Engineer: The target is an NlpC/P60 family protein from Bacteroidales.

Target sequence: MINDLLAEAQKHIGKRYVHGTHGPNTFDCSGFTSYVYKQFGYNLSPGSRIQYTQGTPVSRNELRKGDLVFFTSRSSGKNVGHVGIVWEADNEKGTFKFIHASIRGVRISNFEGYYVPRYIGAKRIINK

Starting minibinder: MTEEEEMEAYEARFARYDAEESYLTKQFIAMLKNAKTKEEYDEIMRIANKAIYALKRKFREEEQ

Co-folded model of the target and the binder:
Amino acid sequence: MINDLLAEAQKHIGKRYVHGTHGPNTFDCSGFTSYVYKQFGYNLSPGSRIQYTQGTPVSRNELRKGDLVFFTSRSSGKNVGHVGIVWEADNEKGTFKFIHASIRGVRISNFEGYYVPRYIGAKRIINK
Amino acid sequence: MTEEEEMEAYEARFARYDAEESYLTKQFIAMLKNAKTKEEYDEIMRIANKAIYALKRKFREEEQ
């Protein structure tokens, strides 16, 4: 159930970002998504670029809670460099919130500012 | 410092890791696309994920 997955993700808010880690104490971006999904029996690659090949593509205006959202980073060029989990989506306004391991720790962020020009796409892992 | 500035500083610091991961995953992603069976896909994915875990561990240890 997606609500239980998001409740699991929420437990980790405030935990520190450490590159190359995948929980339970510290995470990087893809380590966080893989850890949360693993608790529900879904195995995601520890690499965000390979994670982007998993699941079913979701268009920007059809986001749901639990979808993975992918972004570029400065160092990745046009390739995937960051990933989060949709927390809440408002498809009429074209906005969403996502929970992710940011450099400031695990947190819920708005889709605004830094993330807008970096958005690549979304993938749905749990189709229920 | 804004979150944007902090993220950009982090990204610059880890640029070498991103380059190595990009090089490593490019071949695996092509192989995954070309897999003809589920068994072939799963084996390629297993190998790719193992290599990514190893790369992350290597980089983490070098930062100590």

All structures and binding effects discussed here are computed, not measured. What does a variant with binder edits E3L and D18Q do?

Analyst: Computed binding holds level, so the starting design remains the incumbent. In the first helix, L3 trades a hydrogen bond to target Y115 for packing against Y114 and Y115, still touching R104. Q18 loses the aspartate's hydrogen bonds to target R49 and S75. Gains and losses may cancel.

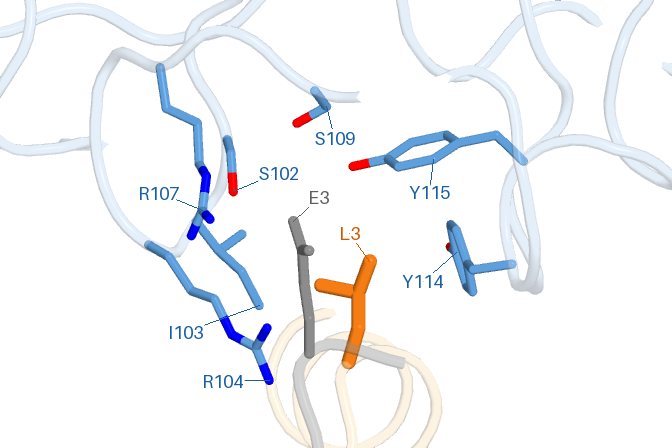
E3L near target R104, Y114 and Y115, with the old side chain gray, the new one orange and target residues blue. These views use one predicted model apiece and draw its polar contacts as dashes; the text goes by what most predictions agree on, which may be fewer bonds.

Engineer: How about E6M with Y53N?

Analyst: The pair is predicted to be tolerated, but is not kept. M6 gives up the salt bridge to target R104 while lying against it and I103. In the second helix, N53 retains target P46 and loses H22. Neither lost contact looks essential.

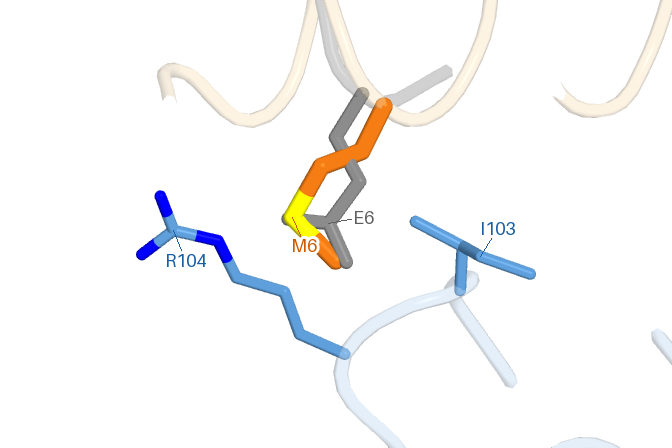
E6M beside target I103 and R104.

Engineer: And E11A with E21R?

Analyst: They are predicted to weaken binding. Alanine cannot make E11's hydrogen bonds to target Y114 and the R74 backbone, while R21 brings a positive charge near target R49. Either could be responsible.

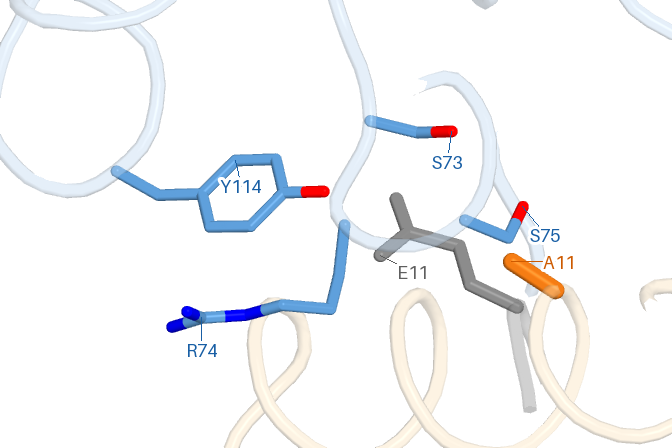
E11A with target S73, R74, S75 and Y114.

Engineer: What happens with E3D and I52K?

Analyst: Computed binding drops sharply. E3 normally meets target R104 and Y115, and I52 covers target P46, G47 and I50. The variant cannot be placed reliably, so its contacts are unknown. A charge on that nonpolar patch could be costly, but the shortened acid may matter too.

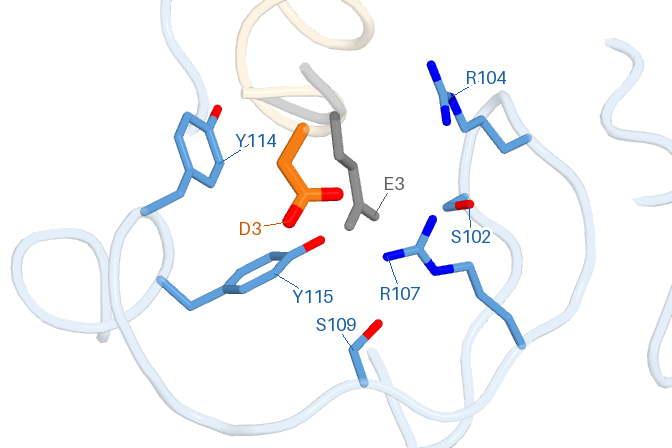
E3D among target R104, R107, Y114 and Y115.

Engineer: What does Y23P do?

Analyst: Predicted binding is essentially unchanged, and the incumbent stays. Neither residue makes lasting contact with the target. Proline often disrupts helices, though no penalty shows here.

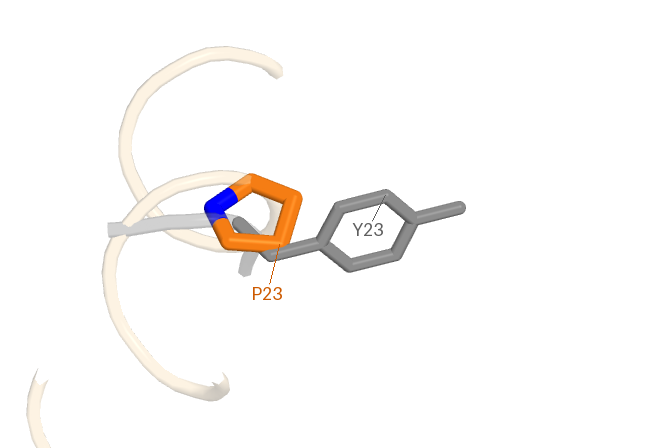
Y23P, with no target residue close enough to draw.

Engineer: How do D18H and E39R fare?

Analyst: They are predicted to strengthen binding, and this variant becomes the incumbent. H18 rests against target S75 without the aspartate's hydrogen bonds, while position 39 stays clear of the interface. Binder Y10 swaps its earlier hydrogen bonds for one to the target H19 backbone and packs against that residue. This rearrangement may help, but neither edit can be credited alone.

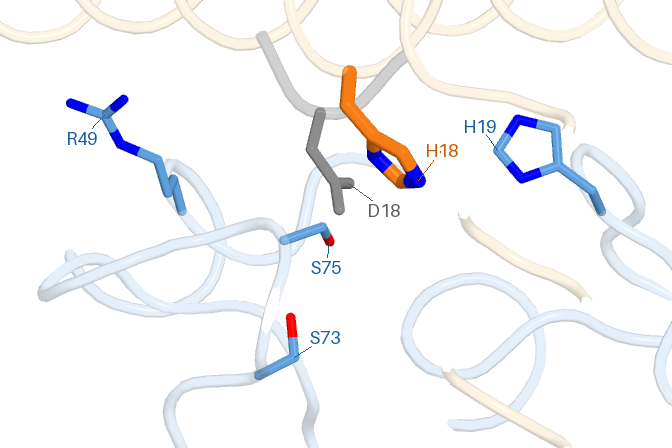
D18H near target H19, R49, S73 and S75.

Engineer: What about E21Q with I52Q?

Analyst: Computed binding hardly moves, so neither is carried forward. Q21 only grazes target G47 and R49. Q52 keeps contact with target P46 and hydrogen-bonds to S45, while binder N49 loses its own bond to S45. A neutral polar residue can apparently fit at 52.

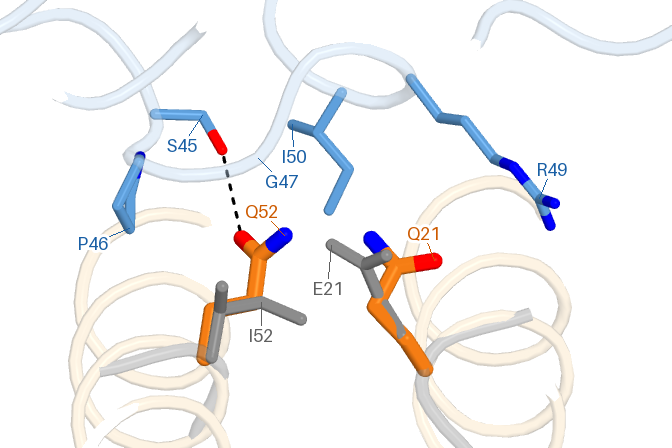
I52Q and E21Q with target S45, P46, G47, R49 and I50.

Engineer: And I52V alone?

Analyst: It is inferior by the score. Valine still touches target P46, but is a carbon smaller and may fill the space less well than isoleucine or glutamine. Binder Y10 also loses its bond to the target H19 backbone, although other hydrogen bonds appear.

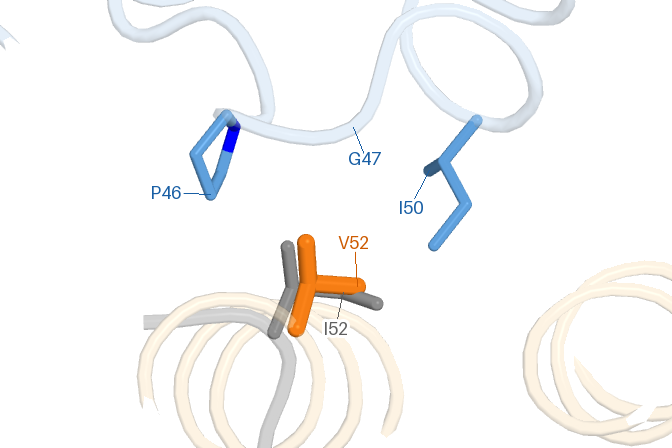
I52V facing target P46, G47 and I50.

Engineer: What comes of E8R with Y17F in the binder?

Analyst: The combination is predicted to be damaging. E8 forms a salt bridge with target R74, and arginine replaces that attraction with like charges side by side. Binder F17 also loses the tyrosine's contact with target H19. Repulsion is plausible, though not isolated.

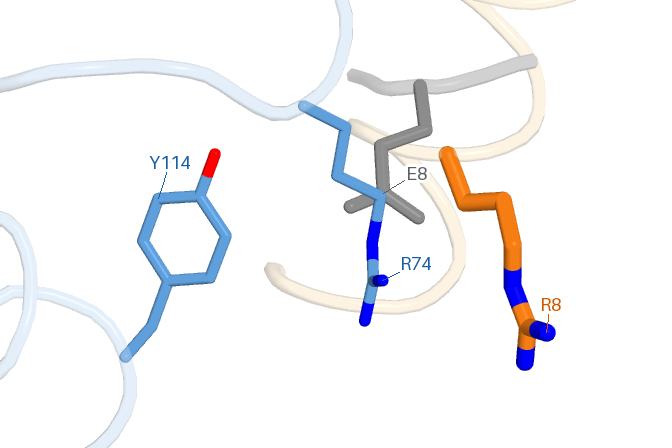
E8R beside target R74 and Y114.

Engineer: How does T25S compare?

Analyst: Computed binding goes up, making this the new incumbent. Serine sits against target R49 and I50 just as threonine does, so the contacts do not explain the gain. Dropping a methyl group might ease the fit.

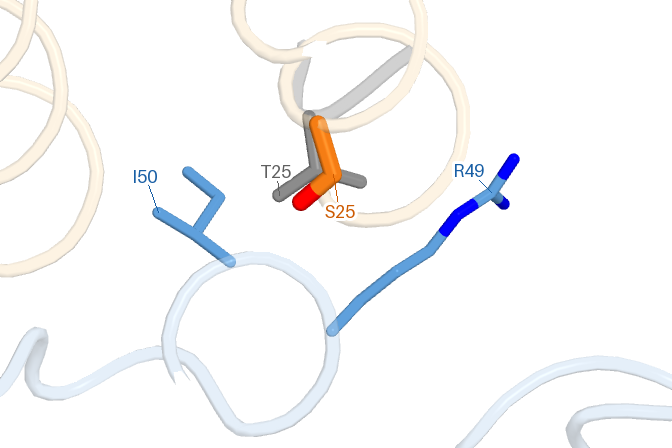
T25S against target R49 and I50.

Engineer: What is the effect of E6Y?

Analyst: It is predicted to diminish binding. Y6 touches target I103 and R104 but cannot form the salt bridge. Binder M1 loses its backbone bond to R104, and E3 changes partners. Since methionine is tolerated in an earlier pair, the bulky ring may matter more than the missing charge.

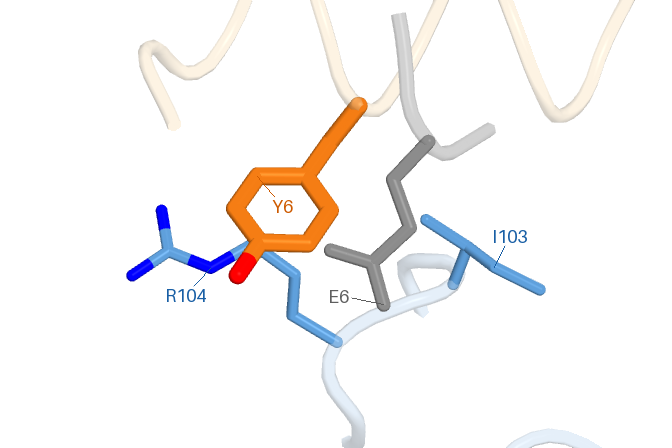
E6Y next to target I103 and R104.

Engineer: And E6Y together with F14K?

Analyst: That variant also trails the incumbent by the score. Y6 now has no stable partner, and K14 merely brushes target Y17, H19 and S75, where phenylalanine lies against H19. New contacts elsewhere apparently fail to compensate.

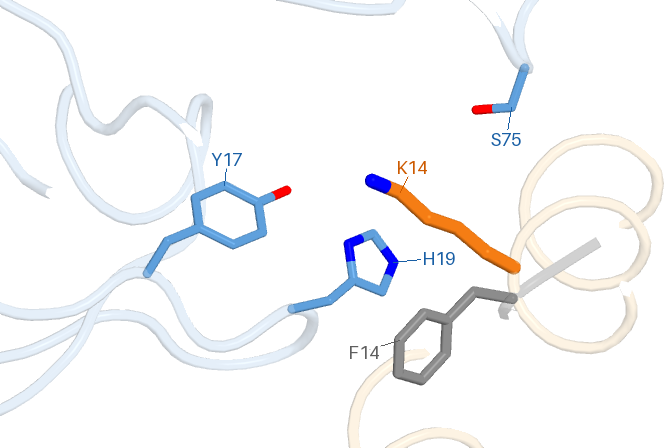
F14K near target Y17, H19 and S75.

Engineer: What does F14K do by itself?

Analyst: Computed binding goes down. Lysine still reaches target H19, which suggests that contact alone is insufficient: a flat aromatic ring probably suits the histidine better than a flexible, charged chain.

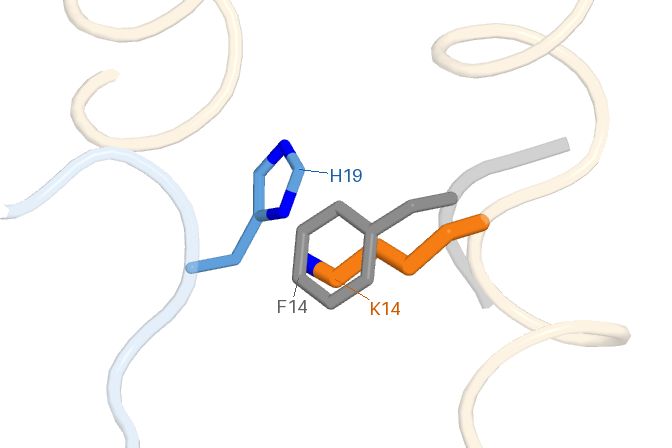
F14K alongside target H19.

Engineer: What about M45E?

Analyst: This edit is predicted to weaken binding. In the second helix, methionine packs against target I50 and Q54, whereas glutamate offers only a hydrogen bond to Q54. Binder N49 and R60 also lose hydrogen bonds. Nonpolar cover for I50 seems worth more than the new polar link.

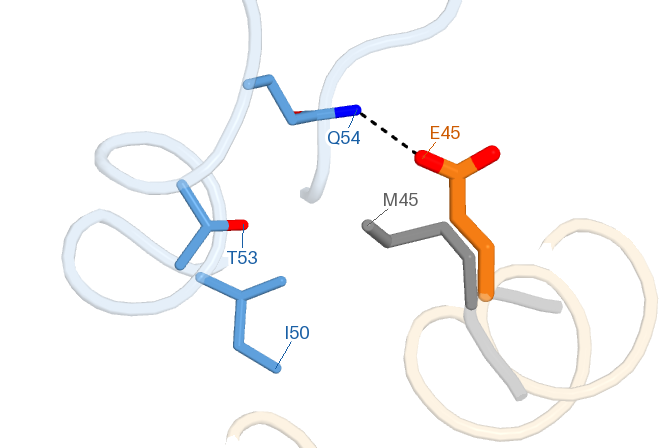
M45E with target I50, T53 and Q54.

Engineer: And D42N?

Analyst: It is predicted to be neutral, leaving the incumbent in place. This second-helix position has no persistent target contact with or without its charge.

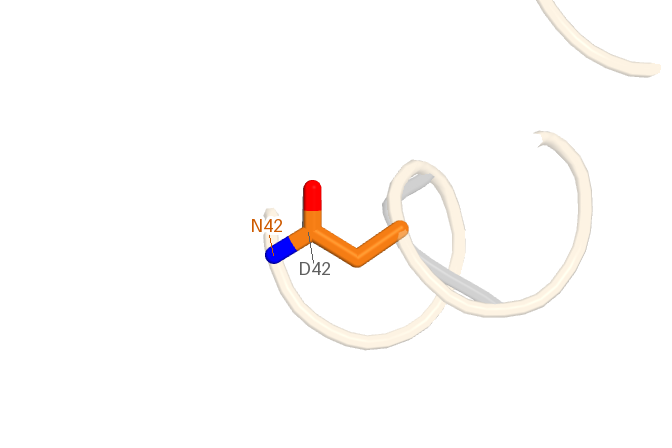
D42N, with no target residue within drawing range.

Engineer: How does F14G with H18Q turn out?

Analyst: Predicted binding falls. Q18 gains hydrogen bonds to target R49 and touches S75 and S76, but glycine removes the ring against target H19, and binder Y10 loses its hold there too. Glycine can also loosen a helix. The result agrees with F14K, without separating these edits.

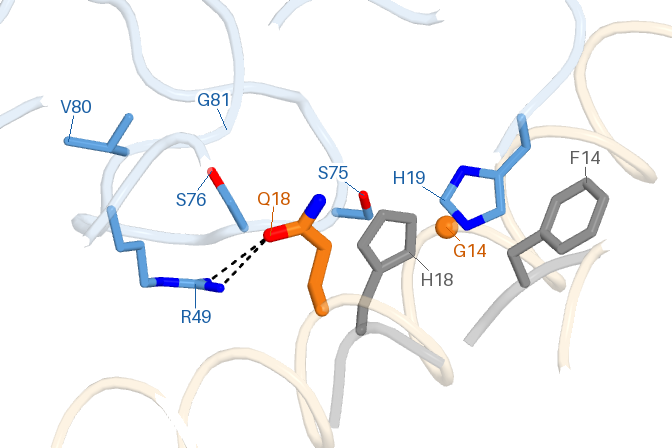
H18Q and F14G near target H19, R49, S75 and S76.

Engineer: What do S22A and F59V do?

Analyst: Together they are predicted to boost binding, and they enter the incumbent. A22 gives up a hydrogen bond to target R49, while V59 settles against target H19, which phenylalanine only skims. Binder E11 gains a hydrogen bond to H19, and E8 one to the target R74 backbone. Closer fit around H19 or alanine's helix preference could contribute.

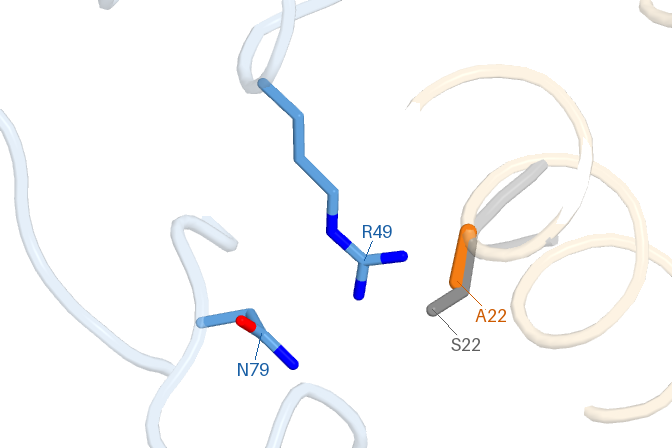
S22A near target R49 and N79.

Engineer: How about F28W?

Analyst: It is predicted to be damaging. Tryptophan makes fuller contact with target I50 than phenylalanine does, so the contacts offer no clear cause. The larger ring may strain the binder's own packing.

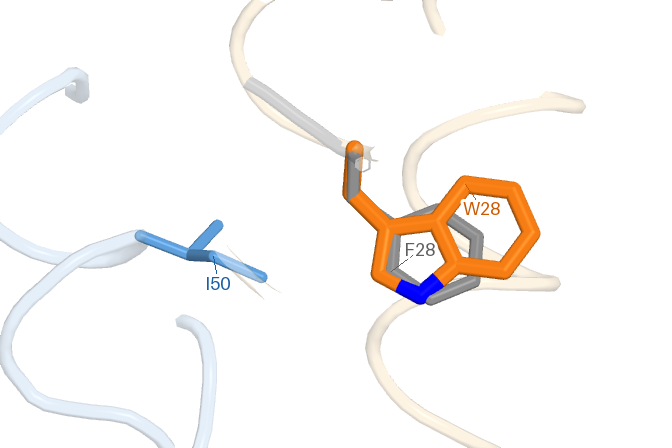
F28W beside target I50.

Engineer: And M1Q with E6Y?

Analyst: Computed binding falls steeply. Q1 loses the backbone hydrogen bond to target R104, and Y6 touches I103 and R104 without the salt bridge. Binder E3 also lets go of target S102 and R104. Several links to one region fail together, though M1Q's share is uncertain.

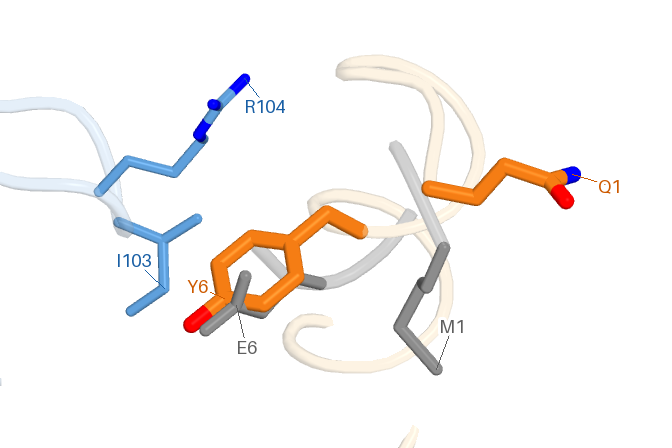
E6Y and M1Q with target I103 and R104.

Engineer: Which design comes out best overall?

Analyst: The incumbent carrying D18H, S22A, T25S, E39R and F59V. It is predicted to bind far better than the starting design, with a confidently modelled interface.

Final sequence: MTEEEEMEAYEARFARYHAEEAYLSKQFIAMLKNAKTKREYDEIMRIANKAIYALKRKVREEEQ

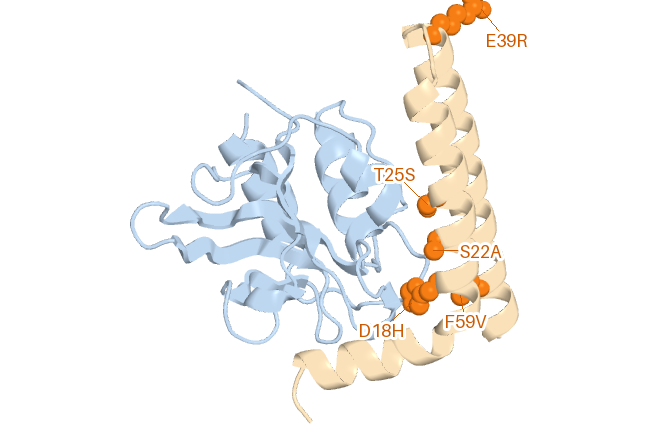
The final complex, with the target pale blue, the binder pale orange and side chains that differ from the start as orange spheres.

Engineer: What does this target want from a binder?

Analyst: The predictions favor acids along the first helix: binder E3 and E6 pair with target R107 and R104, while E8 and E11 hydrogen-bond to target R74 and H19. Binder M7 lies against target I103. Around target H19, the favored design has aromatic Y10 and F14 plus compact V59, and the evidence for a ring is clearest at 14.

On the target's P46 and I50 patch, the predictions favor nonpolar binder I29, M45 and I52, with a small serine at 25. Binder K56 adds a salt bridge to target D28. Uncharged replacements at 3, 6 and 52 can be tolerated in paired edits.

The predictions argue against tyrosine at 6, lysine at 14, tryptophan at 28, glutamate at 45 and valine at 52. On less direct evidence, they also discourage positive charges near target R49 and R74 or on the nonpolar patch. An added contact is no guarantee of better computed binding.